The binder in this run covers a largely hydrophobic patch on a DUF961 family protein from Carnobacterium, made of several β-strands and the loops beside them. It is a 70-residue minibinder that pairs a strand of its own with one of the target's and lays helices across the neighboring surface. Nothing here was tested at the bench: every structure and every effect on binding is a model's prediction.

Target sequence: MSLTKLVLKENELGKVMFNKYVRTISNYVGRKAIPVNEVYDVSTQNHGNIEVLVPSTAGKKAFPEGTLIKLENVAVEPRAGRINRDGSVTAYLDFAVFADDLKMEGK

Starting binder: DREEVLKELEELFGDEETAEEALEILEKIAEKAGGKNVHINVGPAMKIALSSFENPEEFIEFLKEFAKRQ

Modelled complex:
Amino acid sequence: MSLTKLVLKENELGKVMFNKYVRTISNYVGRKAIPVNEVYDVSTQNHGNIEVLVPSTAGKKAFPEGTLIKLENVAVEPRAGRINRDGSVTAYLDFAVFADDLKMEGK
Amino acid sequence: DREEVLKELEELFGDEETAEEALEILEKIAEKAGGKNVHINVGPAMKIALSSFENPEEFIEFLKEFAKRQ
Repeated sequence: MSLTKLVLKENELGKVMFNKYVRTISNYVGRKAIPVNEVYDVSTQNHGNIEVLVPSTAGKKAFPEGTLIKLENVAVEPRAGRINRDGSVTAYLDFAVFADDLKMEGK
Repeated sequence: DREEVLKELEELFGDEETAEEALEILEKIAEKAGGKNVHINVGPAMKIALSSFENPEEFIEFLKEFAKRQ
């Protein structure tokens, strides 16, 4: 149960444009990679360039750079983790932006 | 590099006292993750999260709740 998800107001980001697909995040079951999220780089009017995580079940998107898009049910979630580097463990915190889908606007 | 993060939080919140409180909460979250060093990414997503609240105090309460679940 996650109560830390912040559902954004519809106009929080302003106009959003598709830049590019960045990567797929997968879980592994044995040797098989099971896609979980697709990560996209998008440009927003109010918050600059951001990465958005979309469930892989929504399908992989490939729009031309600059395509005007709409994000469905966009939300932000805090993420905490750690990085082990050279025997030193560094804890980190950041936030991630999620959406249920992204679609070409006006089409 | 605590000083750099604090400066970024001060710019984000516009208030040194709120920034210090936020930093302490974030450091506590990171300590629960088992790290000796703390890296806090003050970027676009955190700014969006802050904008989702009417005031910084509500954002701080959100962080406190998140910290409890870690």

Each design makes substitutions in the running best, which at first is the starting binder.

## Design 1: position 8

Glu8, in the binder's first helix, has no lasting contact with the target. In what direction, if any, would Glu8Lys move binding?

Prediction: Upward. Lys8 makes no lasting contact either. Elsewhere, binder Ala33 meets target Gly81, and binder Lys47 hydrogen-bonds to target His47. Any benefit is presumably indirect, and Lys8 is carried forward.

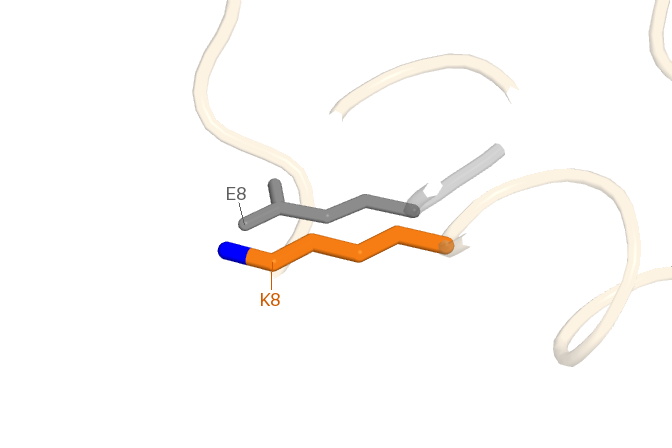
Glu8Lys, with the old side chain gray and the new one orange; target residues, blue in these close-ups, are too distant to appear. Dashes in these pictures mark polar contacts in a single prediction; the discussion ignores those that don't recur across predictions.

## Design 2: positions 37, 39 and 69

Binder Asn37 and His39 pair with the target's backbone and rest against its Thr90 and Tyr92, respectively. Binder Arg69 grazes target Ser2. Will the target be bound less tightly after Asn37Glu + His39Ile + Arg69Glu?

Prediction: Yes, less tightly. The strand pairing survives, Ile39 adds target Thr90, and Glu69 only brushes the target's N-terminus. These contacts don't explain the decline.

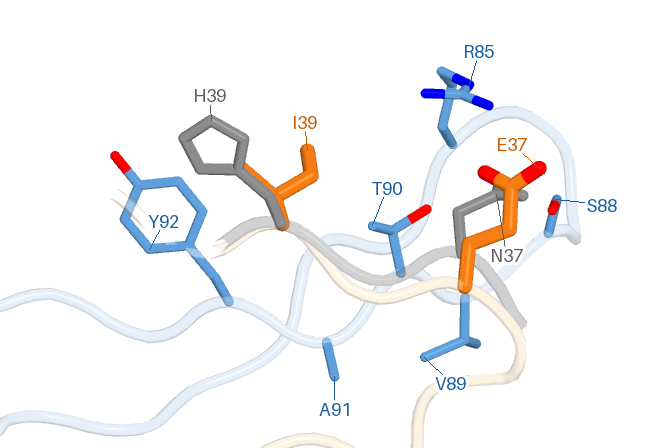
His39Ile and Asn37Glu beside target Thr90, Ala91 and Tyr92.

## Design 3: positions 33 and 54

Binder Ala33 lies against target Gly81, while binder Glu54 sits in a loop without a lasting contact. Is the Ala33Asp + Glu54Arg variant a stronger binder than the running best?

Prediction: No, weaker. Asp33 adds a hydrogen bond to target Gly81's backbone, and Arg54 finds no partner. Stripping water from a carboxylate may cost more than that bond repays, though either substitution could be responsible.

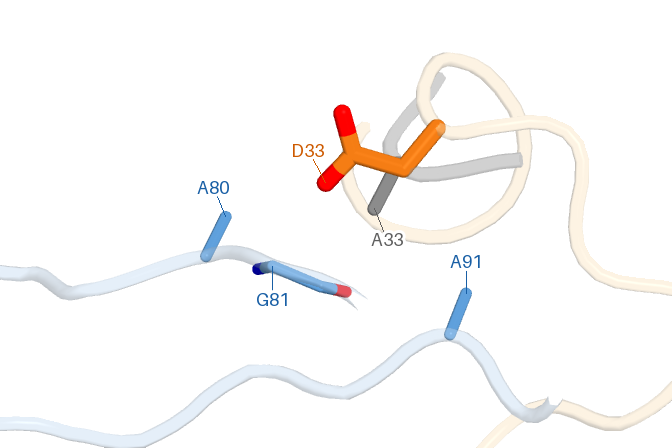
Ala33Asp near target Ala80, Gly81 and Ala91.

## Design 4: position 30

Ala30, in the binder's second helix, just reaches target Ala91. Is Ala30Arg an upgrade over the running best for binding?

Prediction: No, it's a large downgrade. Arg30 settles on nothing, and the binder loses its Ala33 contact with target Gly81 and its Asn37 contact with target Thr90. A long, charged side chain probably fits this nonpolar spot poorly and disturbs its neighbors.

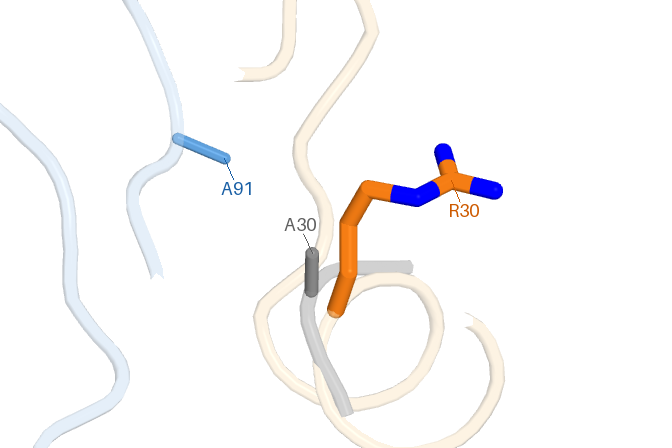
Ala30Arg next to target Ala91.

## Design 5: positions 30 and 69

Binder Ala30 and Arg69 only skim target Ala91 and Ser2, respectively. Is Ala30Leu + Arg69Met likely to be harmful to binding?

Prediction: No, likely neutral. Leu30 nestles against target Ala91, Tyr92 and Leu93, and Met69 against target Ser2 and Thr4. Binder Ala33 loses target Gly81, which may offset the gains. Position 30 seems to accept bulk when it is nonpolar, but neither substitution is kept.

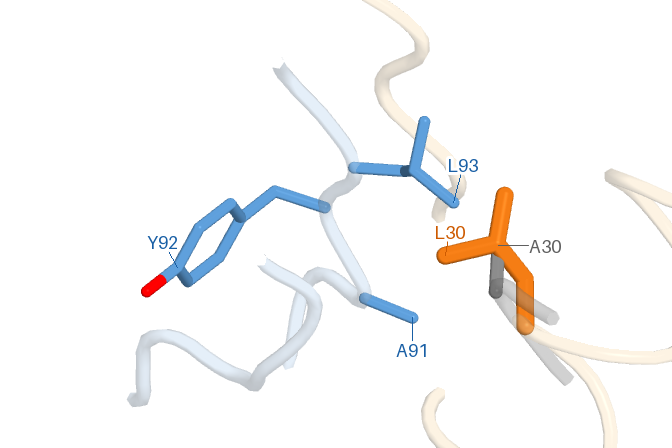
Ala30Leu with target Ala91, Tyr92 and Leu93.

## Design 6: positions 33, 45, 62 and 69

Binder Ala33 touches target Gly81, and binder Ala45 touches target Phe95. In the binder's fourth helix, Phe62 covers target Thr4, Leu6 and Pro78, and Arg69 grazes target Ser2. What is the verdict on Ala33Lys + Ala45Pro + Phe62Tyr + Arg69Glu: tighter, looser, or the same binding?

Prediction: Tighter. Lys33 adds target Ala80 and a hydrogen bond from its backbone to target Arg82, while Pro45 extends to target Val97. Tyr62 and Glu69 hydrogen-bond to the backbone of target Thr4 and Leu3, respectively, plausibly pinning down the N-terminus. Credit can't be divided, and all four are carried forward.

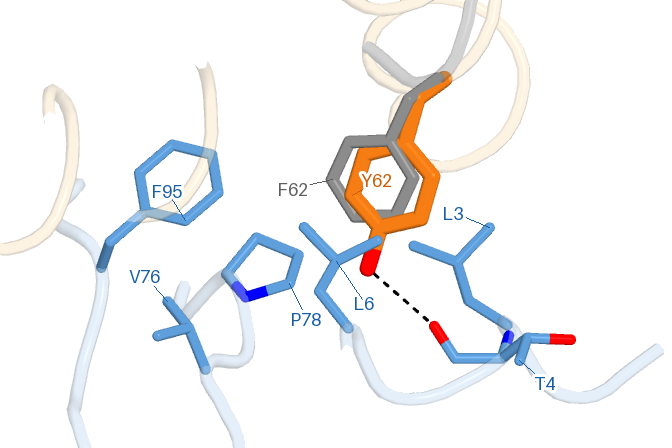
Phe62Tyr among target Leu3, Thr4, Leu6 and Pro78.

## Design 7: positions 30, 37 and 39

Binder Ala30 brushes target Ala91, while binder Asn37 and His39 lie against target Thr90 and Tyr92. Which way, if any, would Ala30Leu + Asn37Glu + His39Ile move binding?

Prediction: Neither way; it stays about level. Leu30 again reaches target Ala91 through Leu93, and Ile39 adds target Thr90, but binder Ile40 loses target Leu93. The gains and losses may cancel, and the running best stands.

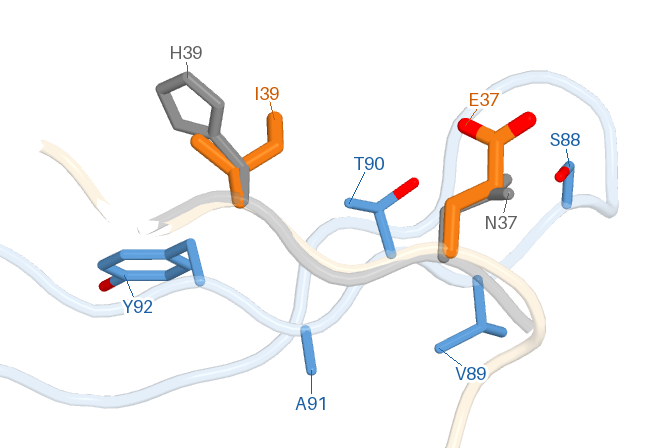
His39Ile and Asn37Glu along target Val89, Thr90, Ala91 and Tyr92.

## Design 8: positions 33, 38, 45 and 48

Binder Ile48 fills a pocket lined by target Leu8, Leu13, His47, Ile50 and Val76. Binder Lys33 contacts target Ala80 through Arg82, Val38 skims target Thr90 and Ala91, and Pro45 touches target Phe95 and Val97. Will the target be bound less tightly after Lys33Asp + Val38Lys + Pro45Ala + Ile48Leu?

Prediction: Yes, much less tightly. Leu48 misses target Ile50 and Val76, Ala45 misses target Val97, Asp33 retains only target Gly81, and Lys38 hardly engages. Thinner hydrophobic packing is a likely cause, though no substitution is isolated.

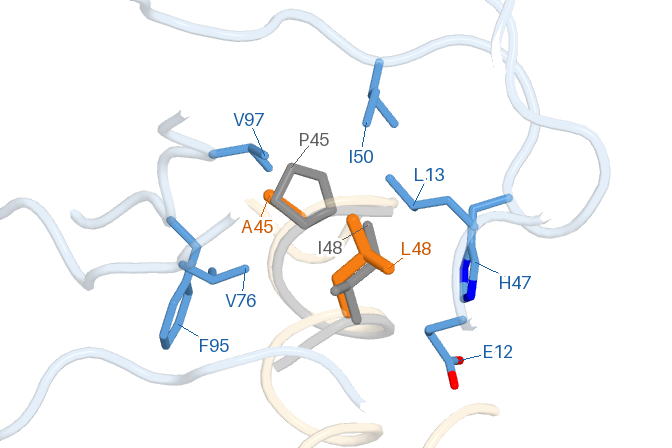
Ile48Leu and Pro45Ala facing target Ile50, Val76, Phe95 and Val97.

## Design 9: positions 33, 37, 40 and 48

Binder Lys33 lies on target Ala80 and Gly81, Asn37 on target Thr90, Ile40 on target Leu93, and Ile48 in its pocket. Is the Lys33His + Asn37Thr + Ile40Glu + Ile48Gln variant a stronger binder than the running best?

Prediction: No, far weaker. The model cannot place the binder reliably, so there are no new contacts to read. Putting polar Glu40 and Gln48 against greasy surfaces is the plausible problem.

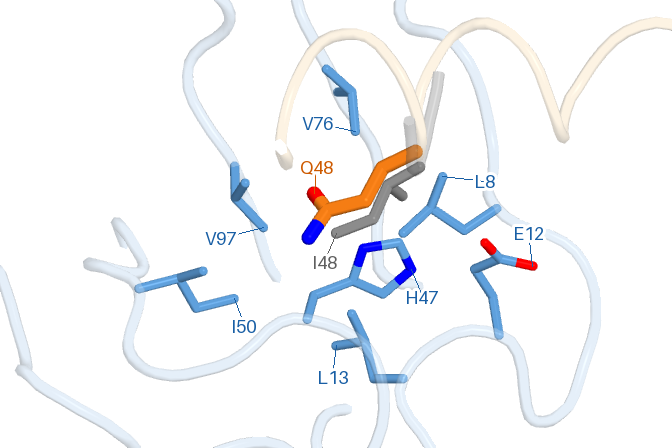
Ile48Gln with target Leu8, Leu13, His47, Ile50 and Val76.

## Design 10: positions 48, 65 and 69

Binder Ile48 occupies the pocket by target Ile50. Binder Glu65 grazes target Leu3, whose backbone hydrogen-bonds with binder Glu69. Is Ile48Gly + Glu65Trp + Glu69Met an upgrade for binding?

Prediction: No, it's a steep downgrade. No trustworthy binding arrangement emerges. Glycine would leave the pocket empty and could loosen the binder's third helix, although the other substitutions may contribute.

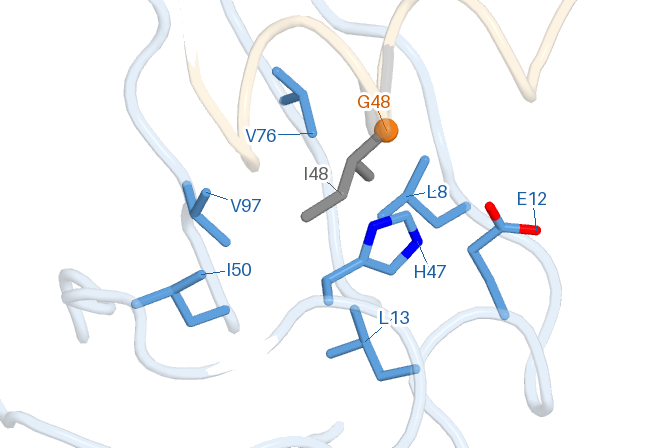
Ile48Gly by target Leu8, Leu13, Ile50 and Val76.

## Design 11: positions 26, 37 and 49

Binder Leu26, Asn37 and Ala49 rest on target Leu93, Thr90 and Phe95, respectively. Is Leu26Lys + Asn37Leu + Ala49Trp likely to harm binding?

Prediction: Yes, likely very harmful. The binder's placement is too uncertain to interpret. Tryptophan may overcrowd a space that suits alanine, and Lys26 would bring charge to a hydrophobic contact.

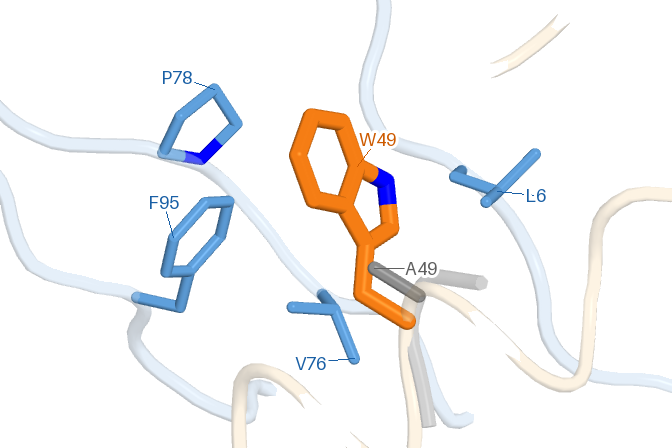
Ala49Trp near target Leu6, Val76, Pro78 and Phe95.

## Design 12: positions 30, 39 and 52

Binder Ala30 brushes target Ala91, His39 rests on target Tyr92, and Ser52 skims target Leu6, Val7 and Lys9. What is the verdict on Ala30Leu + His39Ile + Ser52Leu: tighter, looser, or the same?

Prediction: Tighter. Leu30 and Ile39 repeat their earlier contacts, and Leu52 settles against target Leu6 and Glu12. Relative to Design 7, this design adds Leu52 and retains Asn37, so the benefit could come from burying more of target Leu6, from avoiding Glu37, or both. All three substitutions are carried forward.

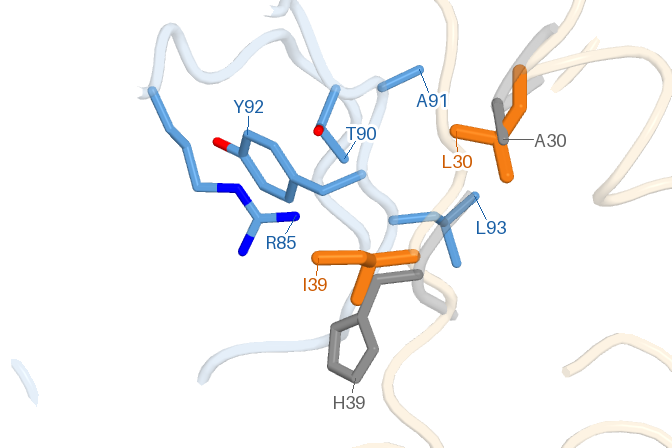
His39Ile and Ala30Leu against target Thr90, Ala91, Tyr92 and Leu93.

## Design 13: positions 39, 59 and 62

Binder Ile39 spans target Thr90 and Tyr92. Binder Phe59 and Tyr62 both touch target Phe95, and Tyr62 hydrogen-bonds to target Thr4's backbone. In what direction, if any, would Ile39Trp + Phe59Ile + Tyr62Phe move binding?

Prediction: Downward. Trp39 gives up target Thr90, Ile59 falls short of target Phe95, and Phe62 keeps its packing but lacks the hydroxyl for the hydrogen bond. Any of these losses could matter.

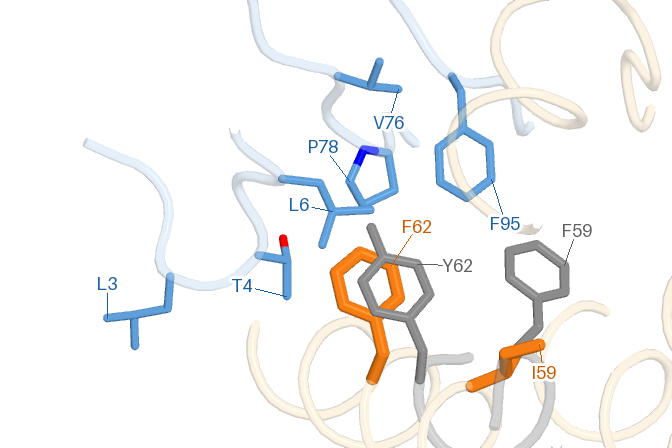
Tyr62Phe and Phe59Ile around target Thr4, Leu6, Pro78 and Phe95.

## Design 14: positions 26 and 38

Binder Leu26 touches target Leu93, and binder Val38 only grazes target Thr90 and Ala91. Will the target be bound less tightly after Leu26Met + Val38Phe?

Prediction: No, more tightly. Met26 keeps hold of target Leu93, and Phe38 makes firm contact with target Ala91. The larger ring may fill space that valine left open, though Met26 could share the credit. Both are carried forward.

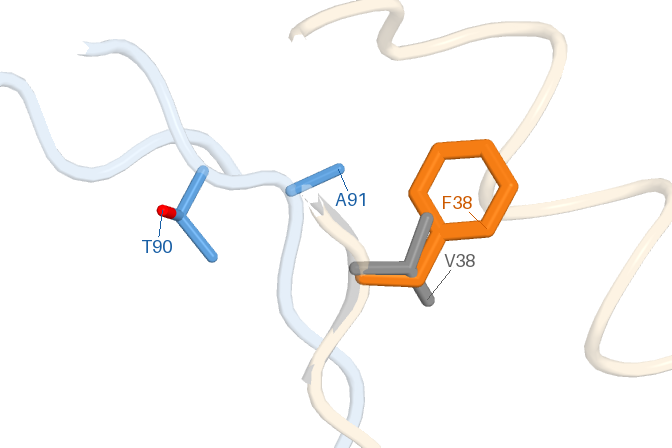
Val38Phe beside target Thr90 and Ala91.

## Design 15: positions 59 and 62

Binder Phe59 leans on target Phe95, while binder Tyr62 covers target Thr4, Leu6, Pro78 and Phe95. Is the Phe59Gly + Tyr62Ala variant a stronger binder than the running best?

Prediction: No, far weaker. Gly59 has no lasting contact, and Ala62 touches only target Leu3. Binder Phe53 and Leu63 also pick up that leucine, suggesting some rearrangement. Removing both rings probably hollows out the interface and the binder's own core.

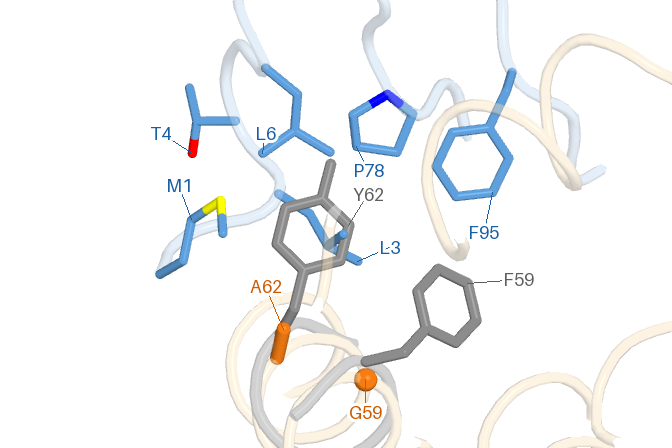
Tyr62Ala and Phe59Gly near target Leu3, Leu6, Pro78 and Phe95.

## Design 16: position 36

Lys36, in a binder loop, pairs backbone to backbone with target Val89. Is Lys36Asn an upgrade for binding?

Prediction: No, it's a sideways move. Asn36 keeps the pairing and adds a side-chain hydrogen bond to target Val89's backbone, while binder Asn37 gains bonds to target Ser88 and Val89. Such bonds may merely replace ones to water, and Lys36 stays.

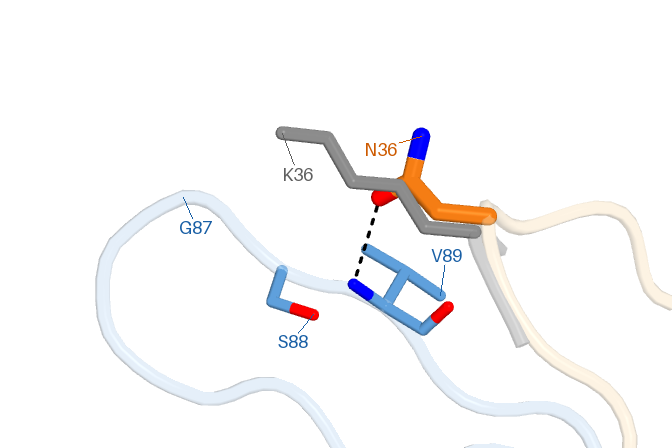
Lys36Asn alongside target Gly87, Ser88 and Val89.

## What this target wants

The overall best is Design 14, predicted to bind far better than the starting binder, with a confidently modelled interface.

Final binder: DREEVLKKLEELFGDEETAEEALEIMEKILEKKGGKNFIINVGPPMKIALSLFENPEEFIEYLKEFAKEQ

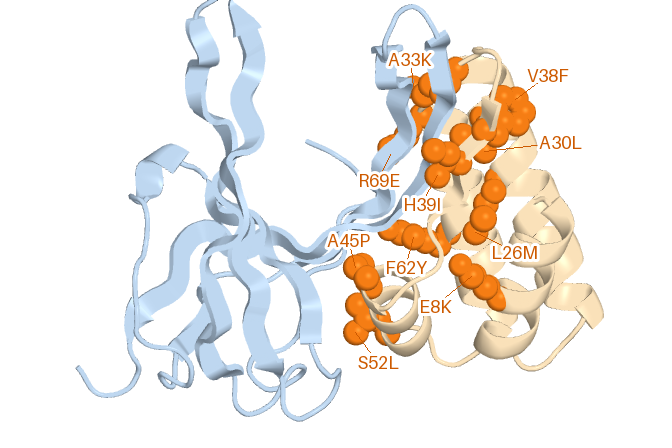
The final complex, with the target pale blue, the binder pale orange, and side chains that differ from the start as orange spheres.

The predictions favor a binder whose residues 36 to 41 pair with the target's backbone at Val89, Ala91 and Leu93, with nonpolar side chains alongside: Met26, Leu30, Phe38 and Ile39. In the binder's third helix they favor Ile48 in the pocket by target Leu8 and Ile50, compact Pro45 and Ala49 over target Phe95, and Leu52 on target Leu6. The fourth helix does best with aromatic Phe59 and Tyr62 against target Phe95, and with Tyr62 and Glu69 hydrogen-bonding to the target's N-terminal backbone. Binder Lys33 covers target Ala80 and Gly81.

The predictions disfavor arginine at binder position 30. With less certainty, because these came in groups, they also disfavor charge at 26, 38 or 40, aspartate at 33, bulk at 49, replacing Ile48, and removing the rings at 59 and 62. Extra hydrogen bonds alone do not reliably improve predicted binding.